# Mutating a minibinder against a universal stress protein

The target was a universal stress protein from Bacteria candidate phyla.

Target sequence: MPSKRKKTSDVRRTIQRIVHPTDFSKTADRAFRKAVEFAKQNRAELLLVHVLLRALPPPSLWRGVYDRIDAQERRVAETRLSALLARARRAKVRARTLLLSGVTYDQIVQVAESMRAGLIVMGSHGRTGLSKLLLGSVAERVSGLAPCPVLIVGSRKGRKR

Starting binder sequence: MEKKVFEKEEKDFKIIIYYDDEEEMYRIIIKRKKKIKEEKMEKILEKILKIIKNVFKKRGEDYIKVLSFLVRNFLLLNEEGELIIEFYV

A model of the two together, with the target as the first chain:
Amino acid sequence: MPSKRKKTSDVRRTIQRIVHPTDFSKTADRAFRKAVEFAKQNRAELLLVHVLLRALPPPSLWRGVYDRIDAQERRVAETRLSALLARARRAKVRARTLLLSGVTYDQIVQVAESMRAGLIVMGSHGRTGLSKLLLGSVAERVSGLAPCPVLIVGSRKGRKR
Amino acid sequence: MEKKVFEKEEKDFKIIIYYDDEEEMYRIIIKRKKKIKEEKMEKILEKILKIIKNVFKKRGEDYIKVLSFLVRNFLLLNEEGELIIEFYV
């Protein structure tokens, strides 16, 4: 391989780390499978990332319920990431998991930066939100801010209607 | 096209759930009938959580994200009169 990077003589980039953010949806699973494929092709490490919503001060009026559900969400996320890790390892891909907390797109971008990822592979749909409060998609925000290419994997299953 | 997959009316609230095959998304609509008194909020929230959990558990969905969103935003139901959640599977 050429020793000179970023020259026009070799436009192919080496991808050593791939970030796969997941919300454990079906679309995210399609993106996971594509991420594993790319990790194999590039002999890259796969970083499986889930971002828990930033904790607001818990509401006093239902604090006990809030604490119970918050703890359950963390446990479920850990279990789901462990399962994805096992699937990646069965495909002979080096992988590890990162469970983060905060603003989803921001945490994804920060991980890609700090880990010097060469690619992000994520689903096109992966939000839970209020219809009255329309927020931009995580995929759109990540695509605009990421320090590396972003491969968006769509749901396409019901596309014909 | 989304189709209704669940509907339940309770004393204090109504829940309607649609599923859109094309988007692979549930739309969950929760409507209160009248403003919920502070001393009743936790009990009503528990009832809503149980109903939603049972619906999604029966359908094999990972319901924790919906419950998490609801406990974080439950005040909006009281303030706005309804809460609409879009849950992509």

Every structure and every mutation's effect described here was predicted by computer, not measured.

## Step 1: Leu67 to Val

Leu67, in the binder's second helix, rested against the target's Ile69. With Val in its place, predicted affinity fell relative to the starting design, which remained the baseline. Val67 still reached Ile69, but the binder's Ser68 stopped packing against target Glu73. A shorter side chain that branches close to the backbone may fill this space less well.

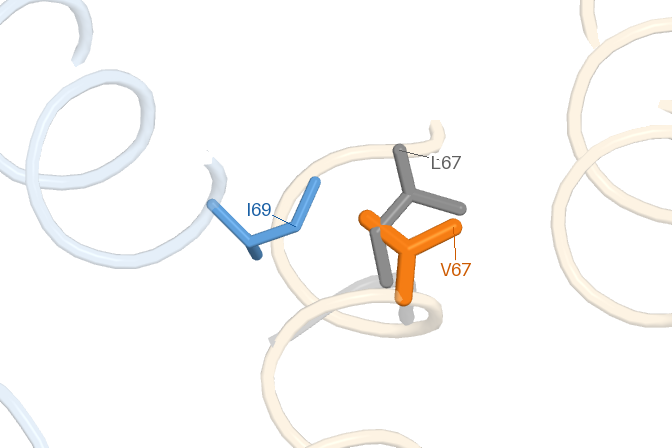
Leu67 to Val beside target Ile69, with the old side chain in gray, the new one in orange and the target in blue. Throughout, dashed lines are the polar contacts of just the one model drawn; the description keeps to bonds found in a majority of the models.

## Step 2: Glu86 to Ser and Val89 to Trp

Glu86, in the binder's fourth strand, paired backbones with target Gly129 and hydrogen-bonded to Ser131. Val89, at the binder's tail, lay against target Lys26 and paired with its backbone. This variant was dropped, as it was predicted to bind worse.

Ser86 kept the backbone pairing but lost the bond to Ser131, while Trp89 only grazed target Ser25, Lys26 and Thr27. Either loss could have been responsible.

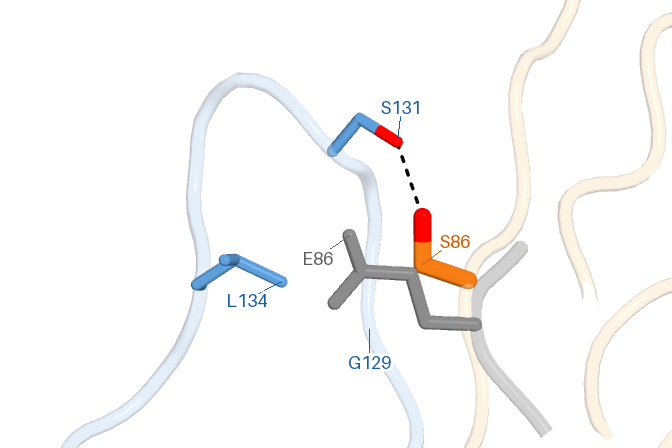
Glu86 to Ser, with target Gly129, Ser131 and Leu134.

## Step 3: Glu22 to Tyr and Val71 to Lys

The binder's loop residue Glu22 just brushed target Arg159. Val71, in its second helix, sat against target Tyr66 and Ile69 and made a backbone hydrogen bond to Trp62. Once both mutations were introduced, predicted binding became far weaker.

The binder could not be placed reliably, leaving no new contacts to interpret. Putting a charge into a hydrophobic patch is a plausible cause, although Lys71 was never tried alone.

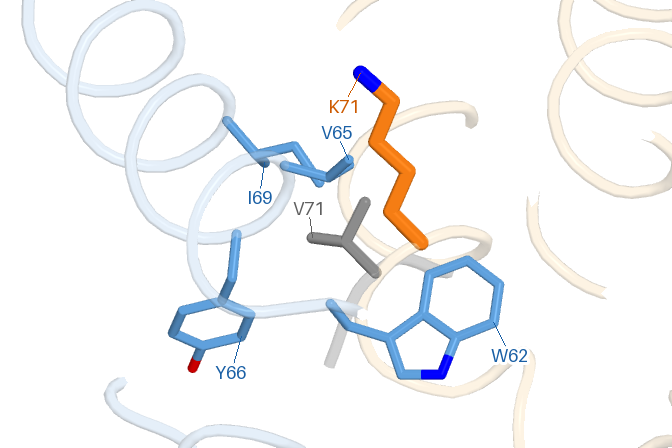
Val71 to Lys, with target Trp62, Val65, Tyr66 and Ile69.

## Step 4: Glu80 to Lys

Glu80, in the binder's second helix, had only a glancing contact with target Lys132. Compared with the baseline, the Lys variant was predicted to bind better, and it was carried forward.

Lys80 itself made no lasting contact. Elsewhere, binder Glu24 and Asp62 gained salt bridges to target Lys26 and Arg127, respectively, and binder Lys65 moved its hydrogen bond from the target's Asp23 backbone to His50. Some packing was also lost. The benefit seems indirect, perhaps a shift in how the binder sat.

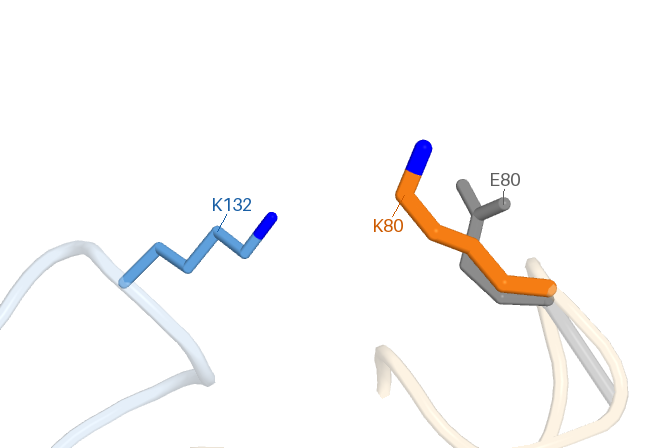
Glu80 to Lys, with target Lys132.

## Step 5: Asp21 to Tyr and Ile64 to Trp

Asp21, in a binder loop, made a backbone hydrogen bond to target Arg156. Ile64, in the binder's second helix, nestled against the target helix bearing Gln72, Glu73 and Val76. The predicted consequence for complex formation was a large loss.

Tyr21 hardly touched Arg156. Trp64 kept its partners and added target Ile69, but binder Lys65 and Tyr88 lost hydrogen bonds to target His50 and Arg127. The bulky ring may have nudged the binder out of position, though the loop mutation could also have contributed.

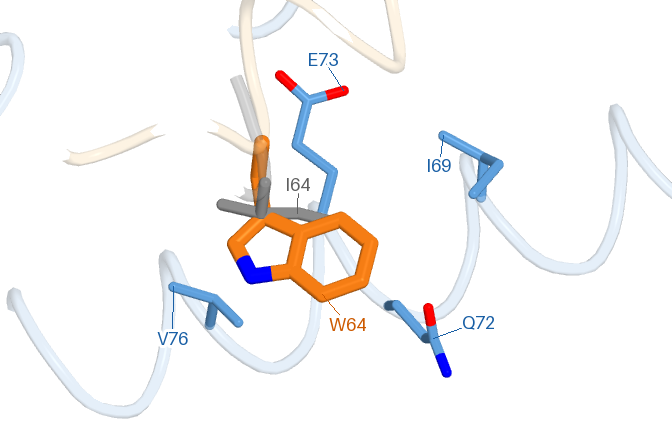
Ile64 to Trp, with target Ile69, Gln72, Glu73 and Val76.

## Step 6: Glu86 to Lys and Phe87 to His

In the binder's fourth strand, Glu86 paired backbones with target Gly129 and leaned on Ser131, while its neighbor Phe87 lay against target Arg127 and Thr128. With both mutations, predicted affinity rose, giving a new baseline.

Lys86 preserved the old contacts. His87 stayed against Arg127 and formed a hydrogen bond to Thr128. A ring that can also hydrogen-bond may suit this polar stretch, but the two mutations' contributions could not be separated.

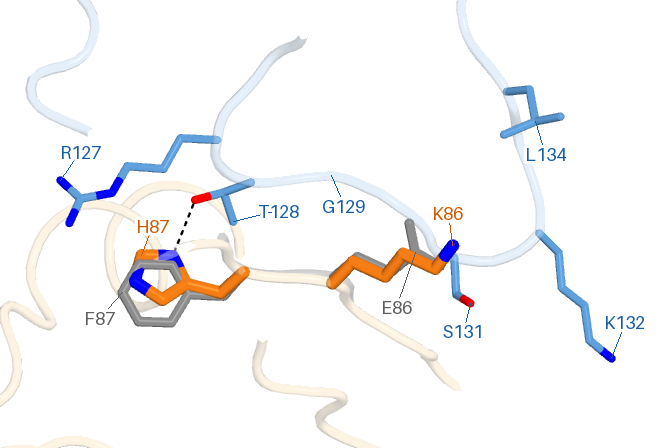
Glu86 to Lys and Phe87 to His, with target Arg127, Thr128, Gly129 and Ser131.

## Step 7: Phe69 to Asp

Phe69 reached from the binder's second helix to cover the target strand at Thr128, Gly129 and Leu130. The Asp variant was discarded, with far worse predicted binding.

Asp69 found no stable partner. Binder Lys65 also lost its links to target His50 and Glu73, and binder Arg72 stopped packing against target Tyr66. A small, charged side chain probably cannot replace a broad ring lying over glycine and leucine.

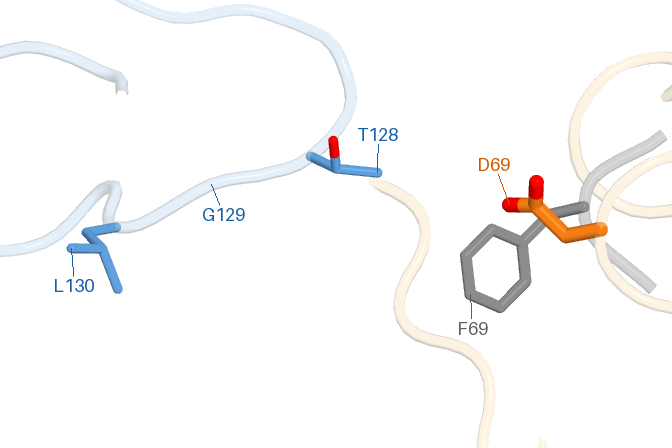
Phe69 to Asp, with target Thr128, Gly129 and Leu130.

## Step 8: Glu22 to Asp

The binder's loop residue Glu22 had no consistent contact with the target in this baseline. The Asp variant's computed binding was judged about equivalent, and the baseline stayed unchanged. Asp22 was just as unengaged, so shortening the side chain while keeping its charge probably altered little.

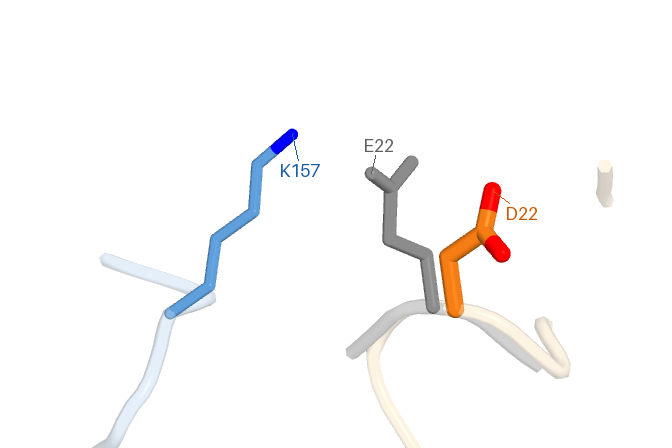
Glu22 to Asp, with target Lys157.

## Step 9: Val71 to Thr and Arg72 to Glu

Binder Val71 packed against target Tyr66 and Ile69. Next to it, Arg72 formed salt bridges with target Asp70 and Glu73, and both touched and hydrogen-bonded to Leu53 and Tyr66. With these mutations in place, the design became a far weaker binder in the prediction.

Thr71 kept the backbone bond to target Trp62 but lost the packing. Glu72 held on to Tyr66 and found target Arg54, but gave up the original salt bridges. Repulsion from the target's acidic pair and reduced hydrophobic contact probably both mattered.

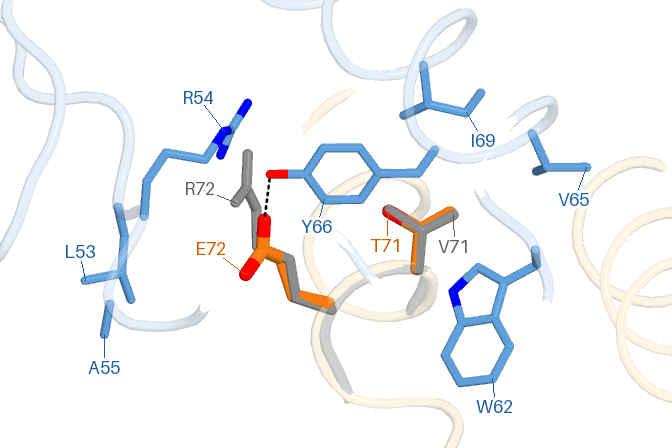
Val71 to Thr and Arg72 to Glu, with target Leu53, Arg54, Trp62, Tyr66 and Ile69.

## Step 10: Glu22 to Asp and Lys65 to Gln

Binder Glu22 still lacked a regular partner, while Lys65, in the second helix, hydrogen-bonded to target His50 and formed a salt bridge with Glu73. The modelled effect on complex formation was a gain, and both mutations joined the baseline.

Asp22 only skimmed target Lys157. Gln65 hydrogen-bonded to the target's Asp23 backbone and to Arg127. Since Asp22 alone had been neutral, Gln65 likely supplied the benefit. Its amide can both donate and accept hydrogen bonds, which may suit a site beside arginine better than a positive charge does.

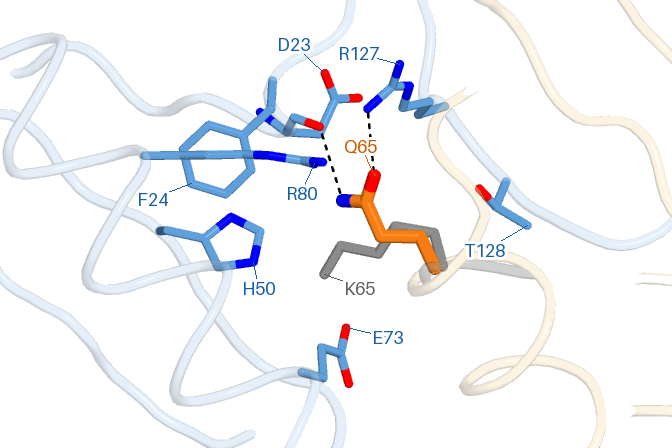
Lys65 to Gln, with target Asp23, His50, Glu73 and Arg127.

## Step 11: Glu42 to Asp

Glu42, in the binder's first helix, lay against target Trp62 and Val65. Changing it to Asp lowered predicted affinity relative to the baseline. Asp42 retained Trp62 but no longer reached Val65. As the charge was unchanged, glutamate's extra length was probably useful for packing.

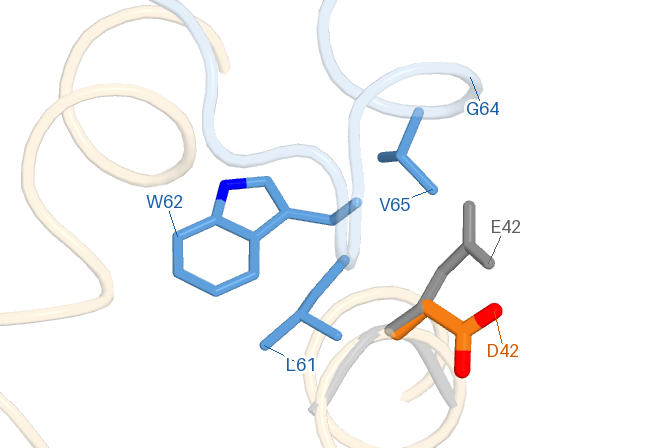
Glu42 to Asp, with target Leu61, Trp62, Gly64 and Val65.

## Step 12: Asp22 to Glu and Glu42 to Val

Binder Asp22 was in marginal contact with target Lys157, and binder Glu42 spanned target Trp62 and Val65. This variant was set aside because it was expected to bind worse.

Glu22 remained marginal, while Val42 touched target Leu61 and Trp62 but missed Val65. Swapping the acids at position 22 had made little difference earlier, which points to Val42. Like Asp, it may simply have been too short.

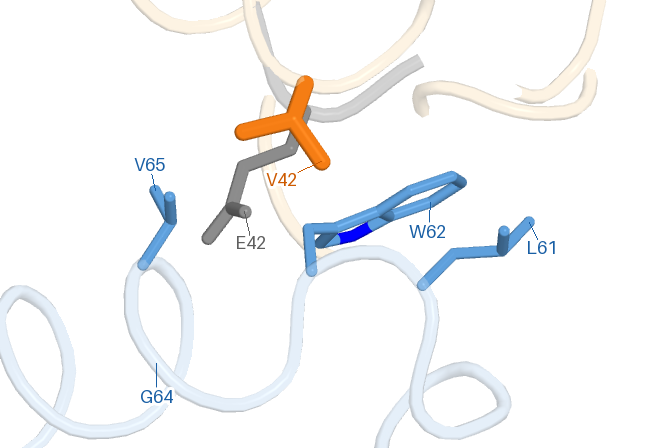
Glu42 to Val, with target Leu61, Trp62, Gly64 and Val65.

## Step 13: Gln65 to Phe and Lys86 to Tyr

Binder Gln65 hydrogen-bonded to target Asp23 and Arg127, and binder Lys86 met target Gly129 and Ser131. After both mutations, predicted binding was neither appreciably tighter nor weaker, so the baseline stood.

Phe65 exchanged the hydrogen bonds for packing against target Phe24, Glu73 and Val76. Tyr86 kept the existing contacts and spread onto target Leu130 and Lys132. The added packing may have roughly offset the lost bonds and some lost packing elsewhere.

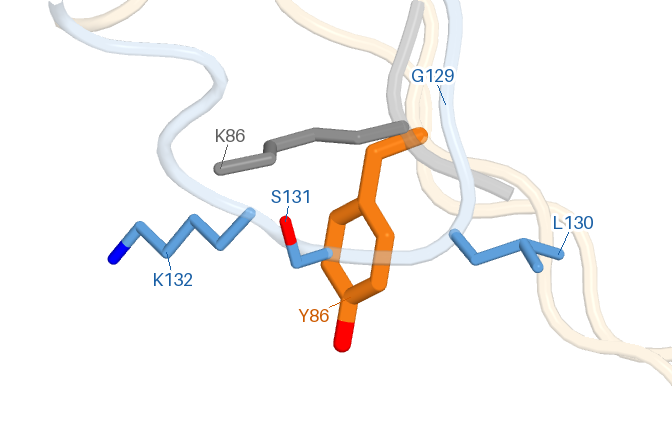
Lys86 to Tyr, with target Gly129, Leu130, Ser131 and Lys132.

## Step 14: Leu67 to Ile

Binder Leu67 still rested on target Ile69. Set against the baseline, the Ile variant's predicted binding was judged worse. Ile67 maintained that contact, but binder Val71 lost its packing against target Tyr66. Both Ile and Val branch at the beta carbon, suggesting that this helical position depends on leucine's shape as well as its hydrophobicity.

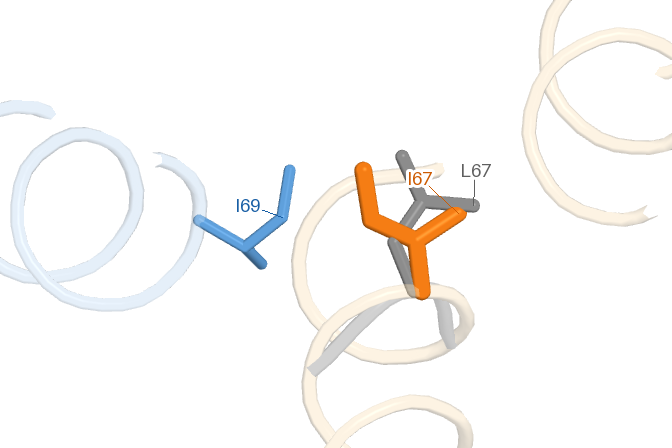
Leu67 to Ile, with target Ile69.

## Step 15: Phe74 to Met

Phe74, in the binder's second helix, leaned against target Trp62. The mutation made essentially no difference to predicted complex formation and was not adopted. Met74 touched the same tryptophan, so a flexible hydrophobic chain could apparently stand in for the ring.

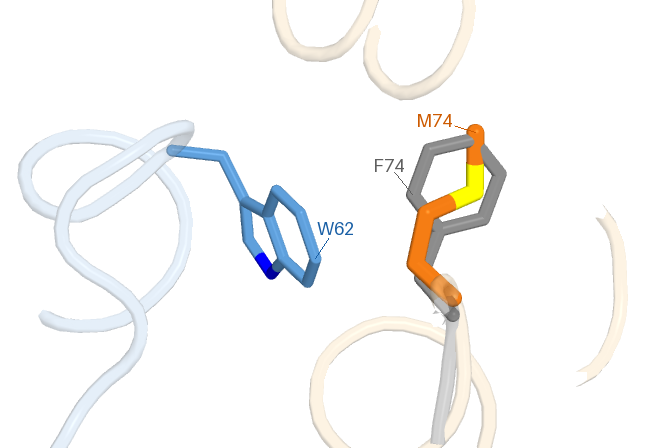
Phe74 to Met, with target Trp62.

## Step 16: Leu45 to Tyr and Phe69 to Trp

Leu45, in the binder's first helix, contacted target Trp62 and Val65, while binder Phe69 covered target Thr128 through Leu130. With both enlarged, predicted affinity fell far below the baseline.

Tyr45 lost Val65, and binder Met41 lost target Leu61. Trp69 kept the strand contacts, and new packing appeared elsewhere, including binder Phe74 against target Pro59. The contacts do not readily explain so large a drop, though either larger ring might have strained a close fit.

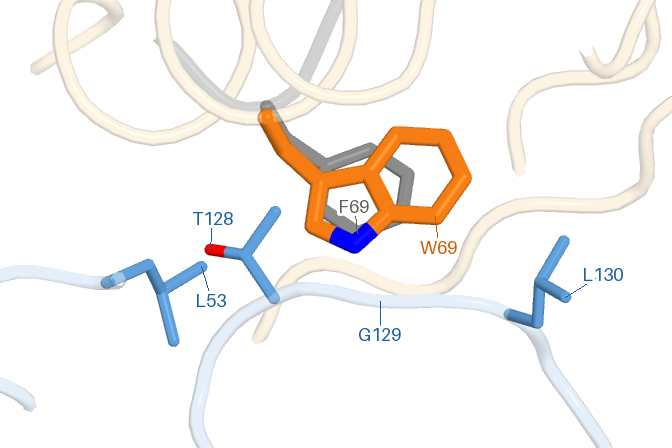
Phe69 to Trp, with target Leu53, Thr128, Gly129 and Leu130.

## Step 17: Val71 to Leu and Arg72 to Val

Binder Val71 made a backbone bond to target Trp62 and touched Tyr66 and Ile69. Binder Arg72 bridged to target Asp70 and Glu73 while contacting Leu53 and Tyr66. The variant was rejected, with much worse modelled binding.

Leu71 kept the packing but lost the backbone bond. Val72 touched target Leu53 and Ala55 but could form no salt bridges. Their loss, shared with step 9, is a likely cause, although position 71 changed both times.

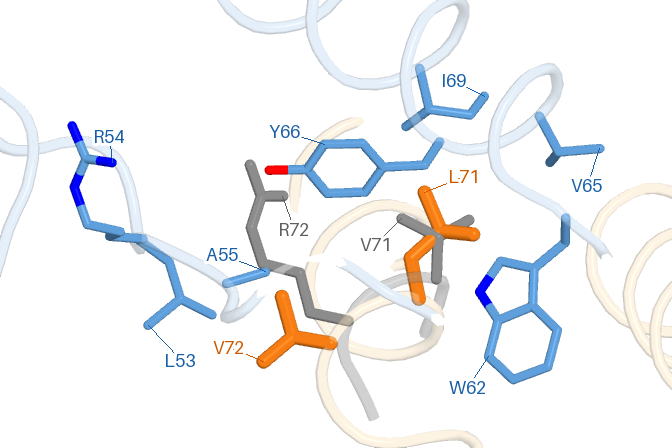
Val71 to Leu and Arg72 to Val, with target Leu53, Ala55, Trp62, Tyr66 and Ile69.

## The final design

The best design was the baseline from step 10, carrying Glu22 to Asp, Lys65 to Gln, Glu80 to Lys, Glu86 to Lys and Phe87 to His. It was predicted to bind far better than the starting design, with a confidently modelled interface.

Final binder sequence: MEKKVFEKEEKDFKIIIYYDDDEEMYRIIIKRKKKIKEEKMEKILEKILKIIKNVFKKRGEDYIQVLSFLVRNFLLLNEKGELIIKHYV

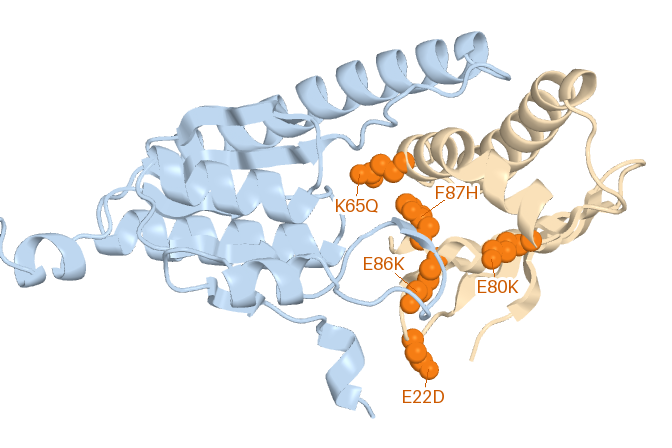
The final complex, with the target in pale blue, the binder in pale orange and the side chains that differ from the start as orange spheres.

## What this target wants from a binder

The predictions favored a closely fitted second helix on the binder. Ile64, Leu67 and Val71 supplied hydrophobic packing along the target helix from Tyr66 to Val76, and binder Phe69 covered the target strand around Gly129. Binder position 72 appeared to need a long, positive side chain to reach target Asp70 and Glu73, while position 65 did well with a neutral amide.

Around target Trp62 and Val65, the predictions favored the binder's Leu45 and the reach of Glu42, and accepted either Phe or Met at 74. The binder's fourth strand paired backbones with target Arg127 and Gly129, with Lys86 and His87 favored together, and its terminal Val89 paired with target Lys26. Binder Lys80 helped without a direct partner.

The predictions argued against beta-branched residues at binder position 67, shorter ones at 42 and a small acid at 69. Paired mutations also cautioned, less conclusively, against bulkier rings at 45, 64, 69 and 89, and against replacing Val71 or Arg72.